A valine in a loop of the target, a phosphoesterase from Eubacteriales, marked the binding site: the starting nanobody gathered tryptophan, histidine and leucine side chains around it. Elsewhere the site presented an acidic stretch and a loop bearing arginines. All structures were computer models, and the effects on binding were predicted from them, not measured.

Target sequence: MDGSQIYCVHDRGVEGGIMMKLIVFSDSHRRNSSDMLVIIDEEKPDAVLHLGDVVDDADDIRSVYPDLKVYNVRGNNDYGWRAQDVQDNLIVCAGQVKLFLTHGHLYGVRRNTKALAAAARRHDCQMALYGHTHEAEIDRDGGILIANPGSISLPYVAAPPSYLRLVIEETDIQPEIIYLDQKR

Starting nanobody: EVQLVESGGGVVQPGRSLRLSCAASGFTFDSNLDHWVRQAPGKGLEWIGNINSNGYTLYNPSLKSLVTISRDDSTNTLYLQMNSLRAEDTAIYYCARRVRDDEEEDDDLLLYWGKGTLVTVSS

A model of the two together, with the target as the first chain:
């Protein structure tokens, strides 16, 4: 079984704290960089996760917030030299949980999330995060929490743009889909 | 042949409740994401919410307190319960089904729409 790289979020701003806030974006497609930056300023997360499509947008976040931990994976539109060192999958440790990060295109997430859940389970992860479909979703598969933040820029079916907020306290994961106000 | 057929629309007084139905037939895929969407006269499409094959729902926050989406797997029917209807809820209501295709590299999305059912909220 191929080992995915593991990165651990160290707690920022809560001394001896057991609570972490992560903000998850996906499918930004070189659009709405200003919205992601405003969200980061408002939410003040301990880390940002970007689930691909595209790597450039994660790099833009890093350029504005050089001290912020940003973890990202490669999507199906991420090819060539800009994406050559970006992994297809990552494992992120936060609190006492492990999160399996993927864009999802390699796991058939357009059909269902069973292969994704199996991969997360094999890596002893409590949650899998995916994108690709541009449709926000929160689901469970045999004790694995599965979530898609939706697209921050190009949501489908007339939904507003969205992202995922994760609040993690030790082993407890509280996911919430946050929709942007279309009046902006 | 795949088909989505909405029903339950009509004229209703303000403050009343209404349940819309969407009957699905002819689909062969085992996993779907189902949506309700509406279009008021002269306006663009407004997403109401969705429900996946496991019954988990997400809602447009502007409508979350007014609507409930549910499904009945035995009849392959999707429901939209609307409460405390107002004149601004007058719209054509559509159901839409995202069929998840197993051809991962070639197909972006398969999305089927019903023909819609008109709800008029009027005294």
């Amino acid at each position: 079984m191929d080992g995915s790289q593991i990165y651990c979020v160290h707690d920022r701003g809560v001394e001896g704290g057991i609570m972490m806030k992560l903000i998850v974006f996906s499918d930004s497609h070189r659009r709405n960089s200003s919205d992601m930056l405003v969200i980061i300023d408002e939410e003040k997360p301990d880390a940002v996760l970007h689930l691909g499509d595209v790597v450039d947008d994660a790099d833009d976040i890093r350029s504005v917030y050089p001290d912020l931990k940003v973890y990202n994976v490669r999507g199906n539109n991420d090819y060539g030299w800009r994406a050559q060192d970006v992994q297809d999958n990552l494992i992120v440790c936060a609190g006492q949980v492990k999160l399996f990060l993927t864009h999802g295109h390699l796991y058939g997430v357009r059909r269902n999330t069973k292969a994704l859940a199996a991969a997360a389970r094999r890596h002893d992860c409590q949650m899998a995060l995916y994108g690709h479909t541009h449709e926000a979703e929160i689901d469970r598969d045999g004790g694995i929490l599965i979530a898609n933040p939706g697209s921050i820029s190009l949501p489908y079916v007339a939904a507003p743009p969205s992202y995922l907020r994760l609040v993690i306290e030790e082993t407890d994961i509280q996911p919430e889909i946050i929709y942007l106000d279309q009046k902006r | 042949e795949v088909q989505l057929v909405e029903s339950g629309g009509g004229v209703v007084q303000p403050g009343r409740s209404l349940r819309l139905s969407c009957a699905a037939s002819g689909f062969t895929f085992d996993s779907n994401l189902d949506h309700w969407v509406r279009q008021a006269p002269g306006k663009g499409l407004e997403w109401i919410g969705n429900i996946n094959s496991n019954g988990y729902t997400l809602y447009n926050p502007s409508l979350k307190s007014l609507v409930t989406i549910s499904r009945d797997d035995s009849t392959n029917t999707l429901y939209l319960q609307m409460n405390s209807l107002r004149a601004e809820d007058t719209a054509i209501y559509y159901c839409a089904r995202r069929v998840r295709d197993d051809e991962e590299e070639d197909d972006d999305l398969l999305l089927y729409w019903g023909k819609g059912t008109l709800v008029t909220v009027s005294s």

Residues are numbered sequentially along each chain, not by an antibody scheme. The valine, target Val157, met binder His35, Trp47, Leu111 and Trp113. Among the binder's recognition loops, CDR1 lay against target Glu135, CDR2 followed the target strand from Glu137 to Arg140, and CDR3 reached target Arg110 and Arg111. Each change was made to the best design so far, here called the working design.

The first design carried D108Q in CDR3, where the aspartate had shared a backbone hydrogen bond with target Arg110. The change was expected to leave the complex about as stable as before. Glutamine found no lasting contact, which suggested that the bond contributed little. The starting nanobody remained the working design.

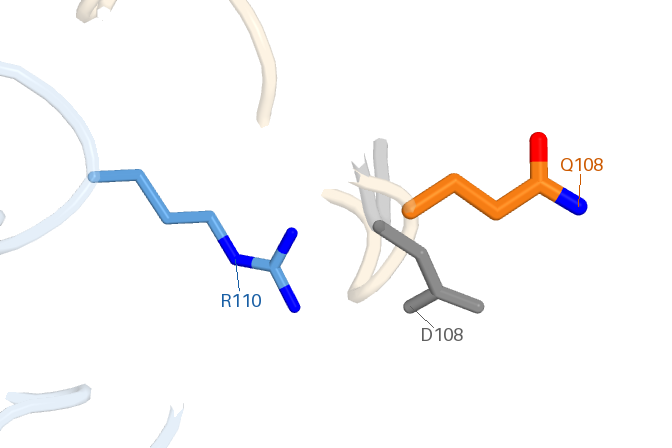
D108Q beside target Arg110, with the old side chain gray, the new one orange and the target blue. Each close-up shows one of several predicted models, with close polar atoms joined by dashes; the text follows the consensus of the predictions, so the two can differ.

N52K replaced a CDR2 asparagine that hydrogen-bonded to target Glu137 and Asp139. By prediction, it left the binder holding the target far less tightly. The complex could not be modelled reliably. Although lysine complements acids in charge, it was probably too long for a place occupied by a compact amide.

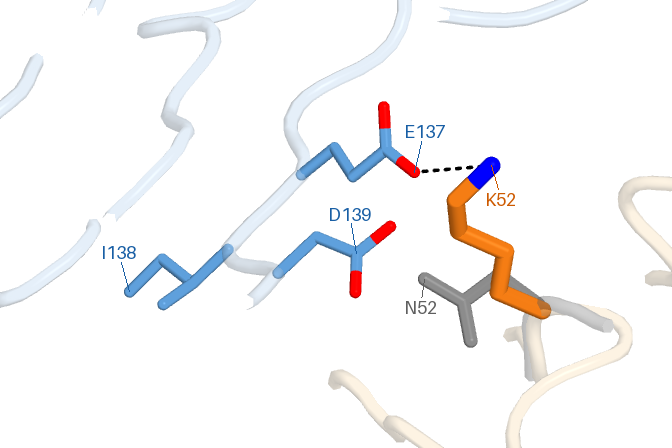
N52K with target Glu137, Ile138 and Asp139.

In CDR1, S31W enlarged a serine that grazed target Arg111 and Asn112. Its computed effect on binding, judged against the working design, was neutral. Tryptophan made no persistent contact, so its large ring apparently added no useful surface.

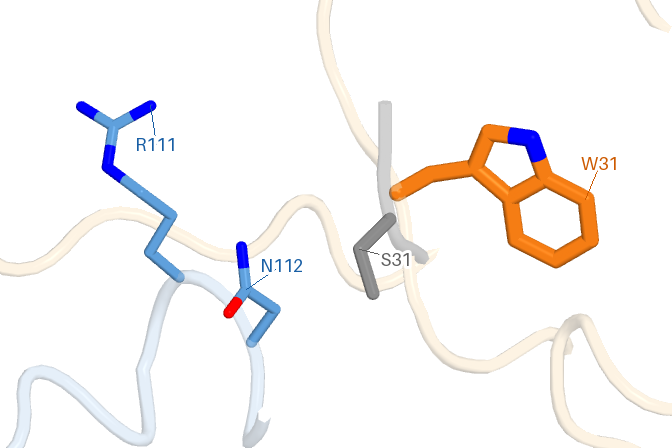
S31W near target Arg111 and Asn112.

Y56R exchanged the CDR2 tyrosine resting against target Asp139 and Arg140. With arginine in place, the target was predicted to be engaged less well than by the working design. The new residue formed a salt bridge with Asp139 but no longer met Arg140. Binder Arg98 also gained contact with target Tyr156, and binder Asp107 paired with target Arg110. These gains may not have repaid the loss of uncharged packing, or the cost of bringing a positive charge near Arg140.

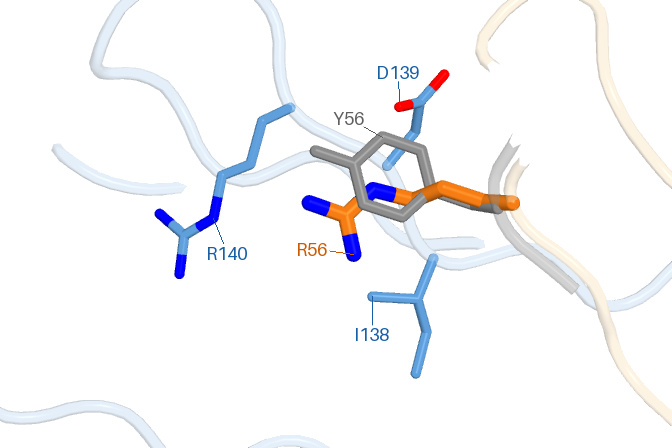
Y56R with target Ile138, Asp139 and Arg140.

R98H altered the CDR3 arginine that formed a salt bridge with target Glu135. The variant's modelled affinity seemed the same as that of the working design. Histidine lay against Glu135 and hydrogen-bonded to it, while binder Asn60 gained a hydrogen bond to target Gln182. Either these contacts compensated, or the salt bridge had been worth little.

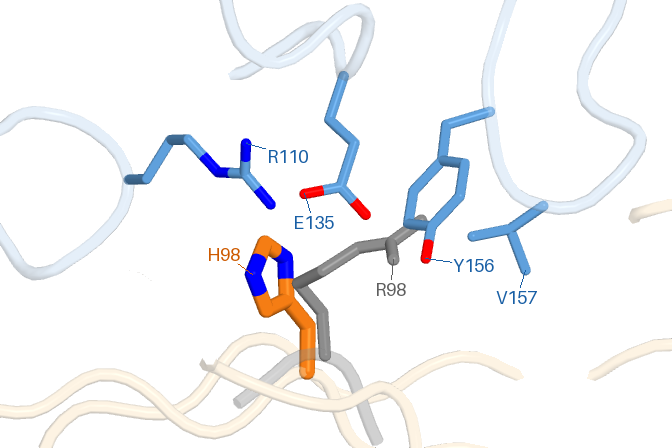
R98H with target Arg110, Glu135, Tyr156 and Val157.

S31D/E104S combined changes in CDR1 and CDR3. The serine had brushed target Arg111 and Asn112, and the glutamate target His105 and Arg110. Bearing both substitutions, the binder was predicted to bind with essentially unchanged strength. Binder Asp31 only skimmed target Asn112, as Ser104 did target Arg111, consistent with tolerant positions at the rim.

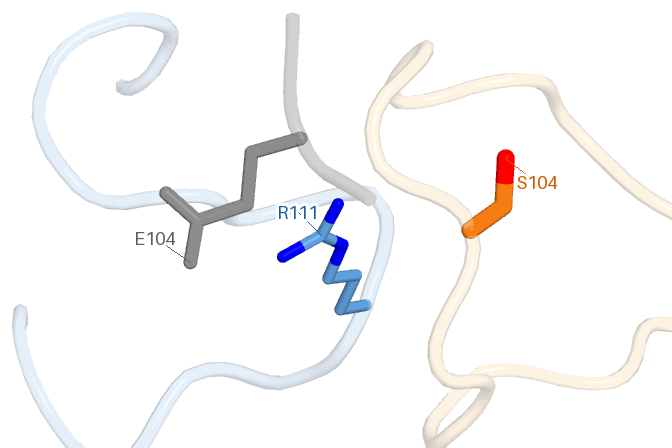
E104S near target Arg111, with the old binder laid onto the new pose.

N52D/D101Y replaced the asparagine bonded to target Glu137 and Asp139, along with a CDR3 aspartate in slight contact with target Arg110 and Arg111. The pair was expected to weaken the complex. Binder Asp52 now sat close to both acids, Tyr101 stayed marginal, and binder Asp30 gained a salt bridge to target Arg111. Repulsion at position 52 was the likeliest cause, since aspartate trades a hydrogen-bond donor for a negative charge, but neither change was tested alone.

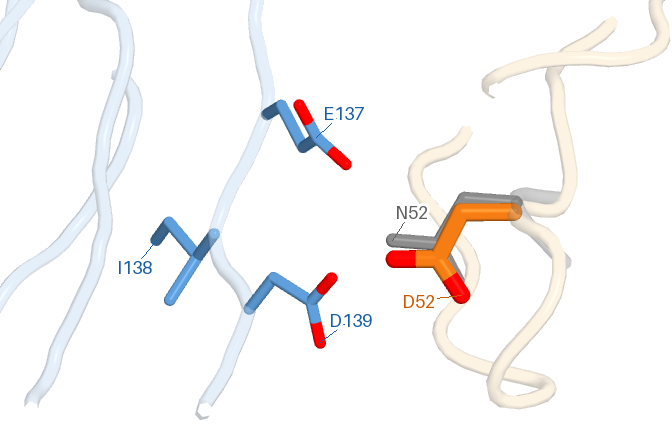
N52D with target Glu137, Ile138 and Asp139.

D108E lengthened the CDR3 residue linked to target Arg110 by a backbone hydrogen bond. In the model, it left the binder attached about as tightly. Glutamate kept the charge but only a glancing contact with Arg110, again suggesting a dispensable bond.

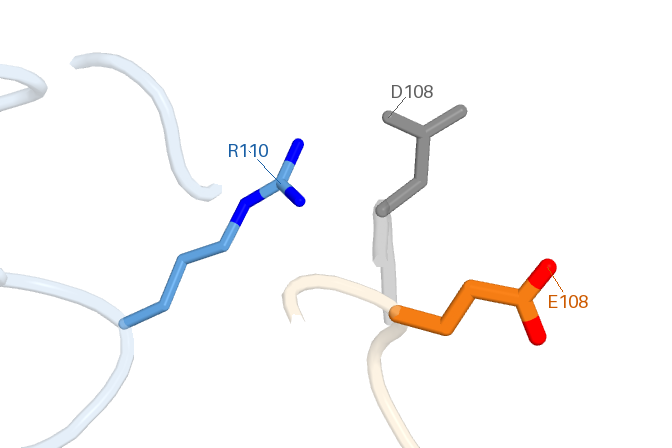
D108E beside target Arg110.

R98G removed the side chain paired with target Glu135 altogether. Judged against the working design, the predicted effect was neutral. Glycine scarcely reached target Tyr156, and packing was lost between binder Tyr56 and target Arg140, and between binder Arg100 and target Arg111. The salt bridge appeared inessential, perhaps because pairing charges often barely repays the cost of stripping their water.

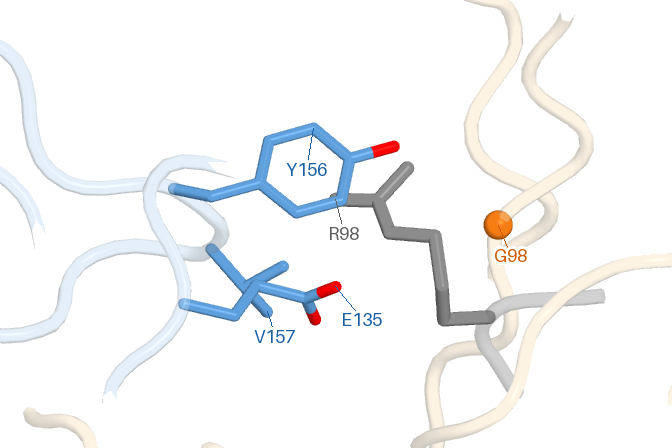
R98G with target Glu135, Tyr156 and Val157.

L58H changed the CDR2 leucine nestled against target Ala136, Glu137 and Ile177. With histidine in place, computed engagement of the target was far worse. No dependable arrangement of the complex emerged, but a flat, polar ring plausibly suited this largely nonpolar patch poorly.

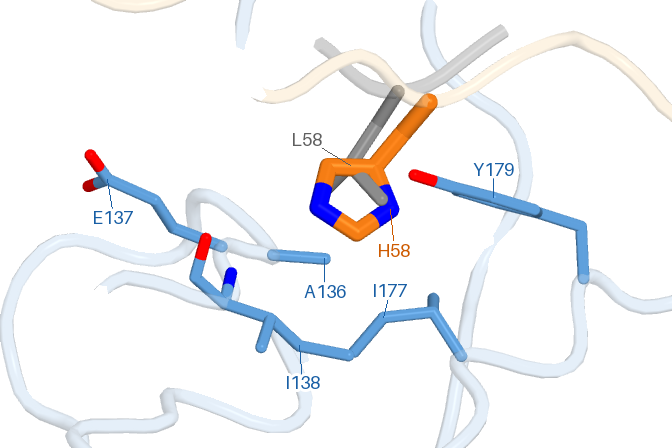
L58H with target Ala136, Glu137, Ile138, Ile177 and Tyr179.

R98D reversed the charge of the binder's salt-bridge partner for target Glu135. Predicted affinity seemed about the same as for the working design. Aspartate lay against Glu135 despite their like charges, and binder Arg100 took over the salt bridge. Binder Leu45 and Asp107 gained contacts with target Ala158 and His132 respectively, while binder Trp47 lost target Val157. Rearrangement may thus have absorbed the repulsion.

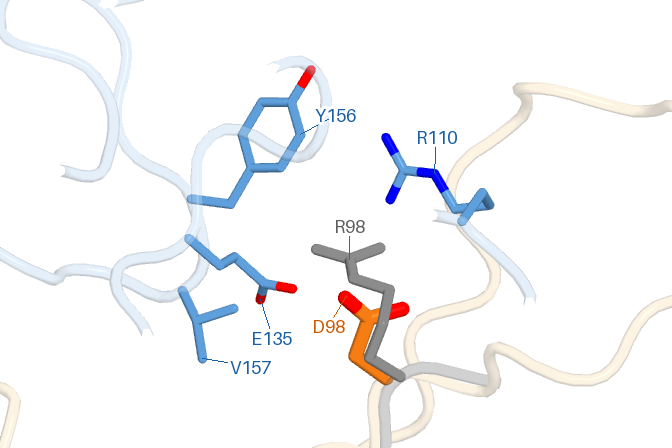
R98D with target Arg110, Glu135, Tyr156 and Val157.

L58W placed a larger hydrophobic residue where leucine had met target Ala136, Glu137 and Ile177. Bearing this substitution, the binder was predicted to bind far less strongly. The model gave no trustworthy placement. Taken with the histidine result, this suggested that the patch required leucine's size and shape as well as its nonpolar character.

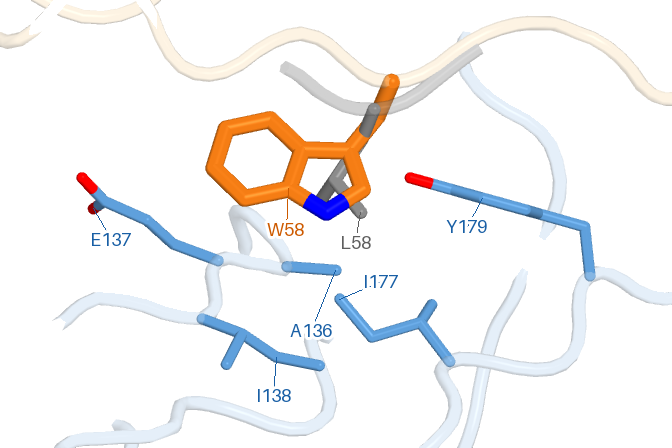
L58W with target Ala136, Glu137, Ile138, Ile177 and Tyr179.

Y56I/E104S replaced the tyrosine lying on target Asp139 and Arg140, and the glutamate at the edge of target His105 and Arg110. The pair was expected to leave the strength of the complex about unchanged. Binder Ile56 settled against target Ile138 and Asp139, binder Asn52 gained a hydrogen bond to the Ile138 backbone, and the new serine had no regular partner. Position 56 apparently could manage without an aromatic ring, given another uncharged packing surface. The working design was still the starting nanobody.

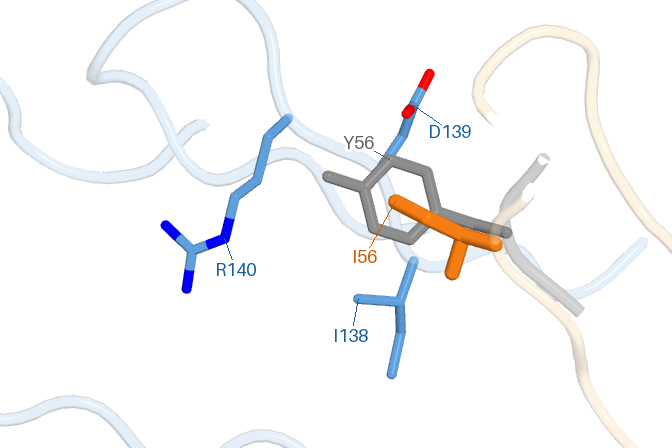
Y56I with target Ile138, Asp139 and Arg140.

L110E put a charge on a CDR3 position whose leucine had no sustained contact with the target. By prediction, it left the binder holding the target more tightly, and this became the working design. Glutamate had no sustained contact either, so the contacts did not explain the gain. An effect on loop shape, or distant attraction to the target's arginines, was possible.

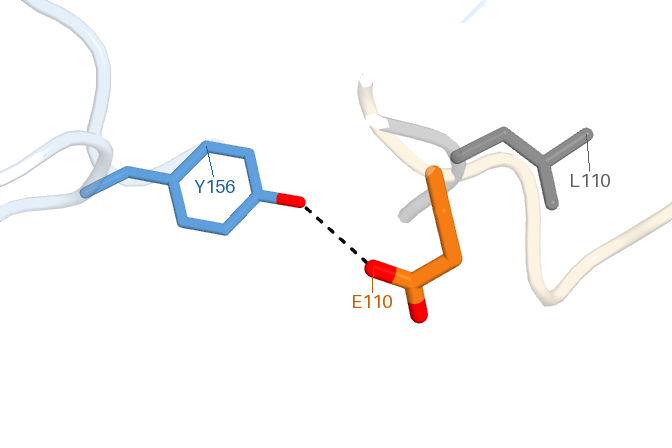
L110E near target Tyr156.

S31D/L33K changed CDR1, where the serine lightly met target Arg111 and Asn112 and the leucine rested on target Glu135. The computed effect, judged against the new working design, was a reduction in binding. Yet binder Lys33 formed salt bridges with target Glu135 and Glu137 and hydrogen-bonded to the backbone of target Ala136, while the new aspartate grazed Asn112. S31D had been tolerated in another pairing, so suspicion fell on the cost of burying lysine's charge, although that change was not isolated.

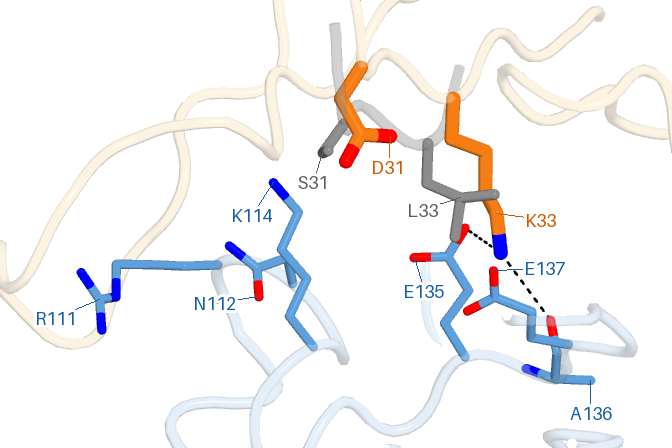
S31D/L33K with target Arg111, Asn112, Lys114, Glu135, Ala136 and Glu137.

D101N/D106E altered CDR3, where binder Asp101 just reached target Arg111 and Asp106 had no stable partner. With both changes in place, the target was predicted to be engaged about as well as by the working design, and the pair was not kept. The asparagine remained in slight contact with Arg111. The glutamate gained a backbone hydrogen bond with target Arg110, seemingly of little value.

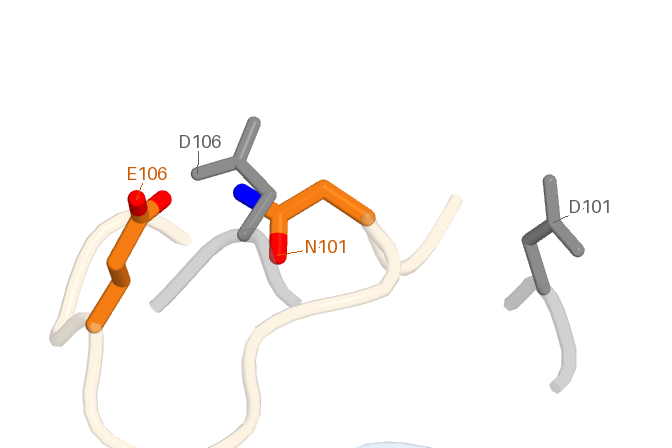
D101N/D106E, with the old binder laid onto the new pose and no target residue close enough to draw.

D101N/D102P replaced adjacent CDR3 aspartates, both of which only brushed target Arg111 in the working design. The variant's predicted affinity was higher, and it became the working design. Neither new residue held a contact with the target. Binder Leu33 gained packing against target Glu137, and binder Arg98 against target Tyr156, while binder Asp107 lost a backbone hydrogen bond with target Arg110. Proline may have restrained the loop, or removing charges may have eased repulsion within it, but the contributions could not be separated.

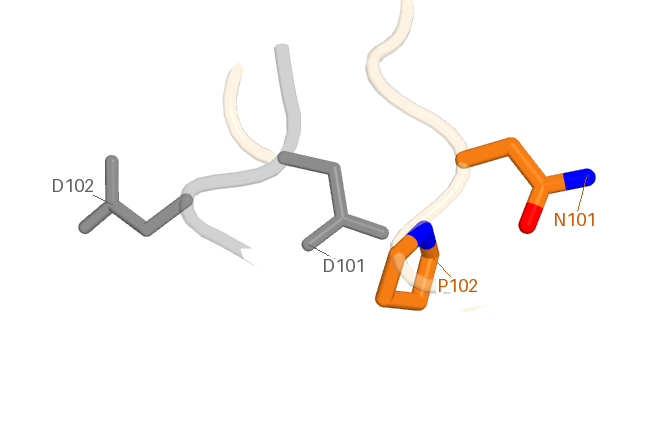
D101N/D102P, with the old binder laid onto the new pose and no target residue near enough to show.

The best design overall carried D101N/D102P/L110E. It was predicted to bind better than the starting nanobody, with moderate confidence in the modelled interface.

Final sequence: EVQLVESGGGVVQPGRSLRLSCAASGFTFDSNLDHWVRQAPGKGLEWIGNINSNGYTLYNPSLKSLVTISRDDSTNTLYLQMNSLRAEDTAIYYCARRVRNPEEEDDDLELYWGKGTLVTVSS

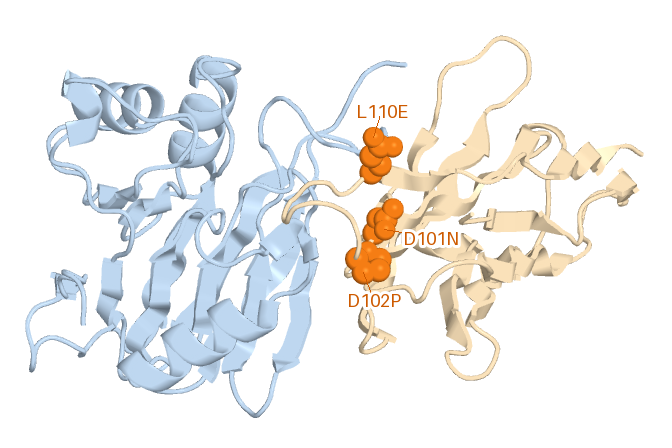
The whole final complex, with the target pale blue, the binder pale orange and the D101N/D102P/L110E side chains as orange spheres.

The predictions favored a binder whose CDR2 fitted the target's acidic strand closely. This meant a small, neutral hydrogen-bond donor at binder position 52 for target Glu137 and Asp139, leucine at 58 against target Ala136 and Ile177, and an uncharged packing residue such as tyrosine or isoleucine at 56. In CDR1, leucine was preferred at 33. Binder His35, Trp47 and Trp113 still surrounded target Val157 in the final model, though none was varied.

Binder positions 31, 98, 104 and 108 tolerated the substitutions tried, and the predicted gains came from CDR3 residues with no lasting target contact: glutamate at 110, and asparagine with proline at 101 and 102. The predictions argued against rings at 58, against charge of either sign at 52, and against placing lysine or arginine at 33 or 56 merely because the opposing surface was acidic.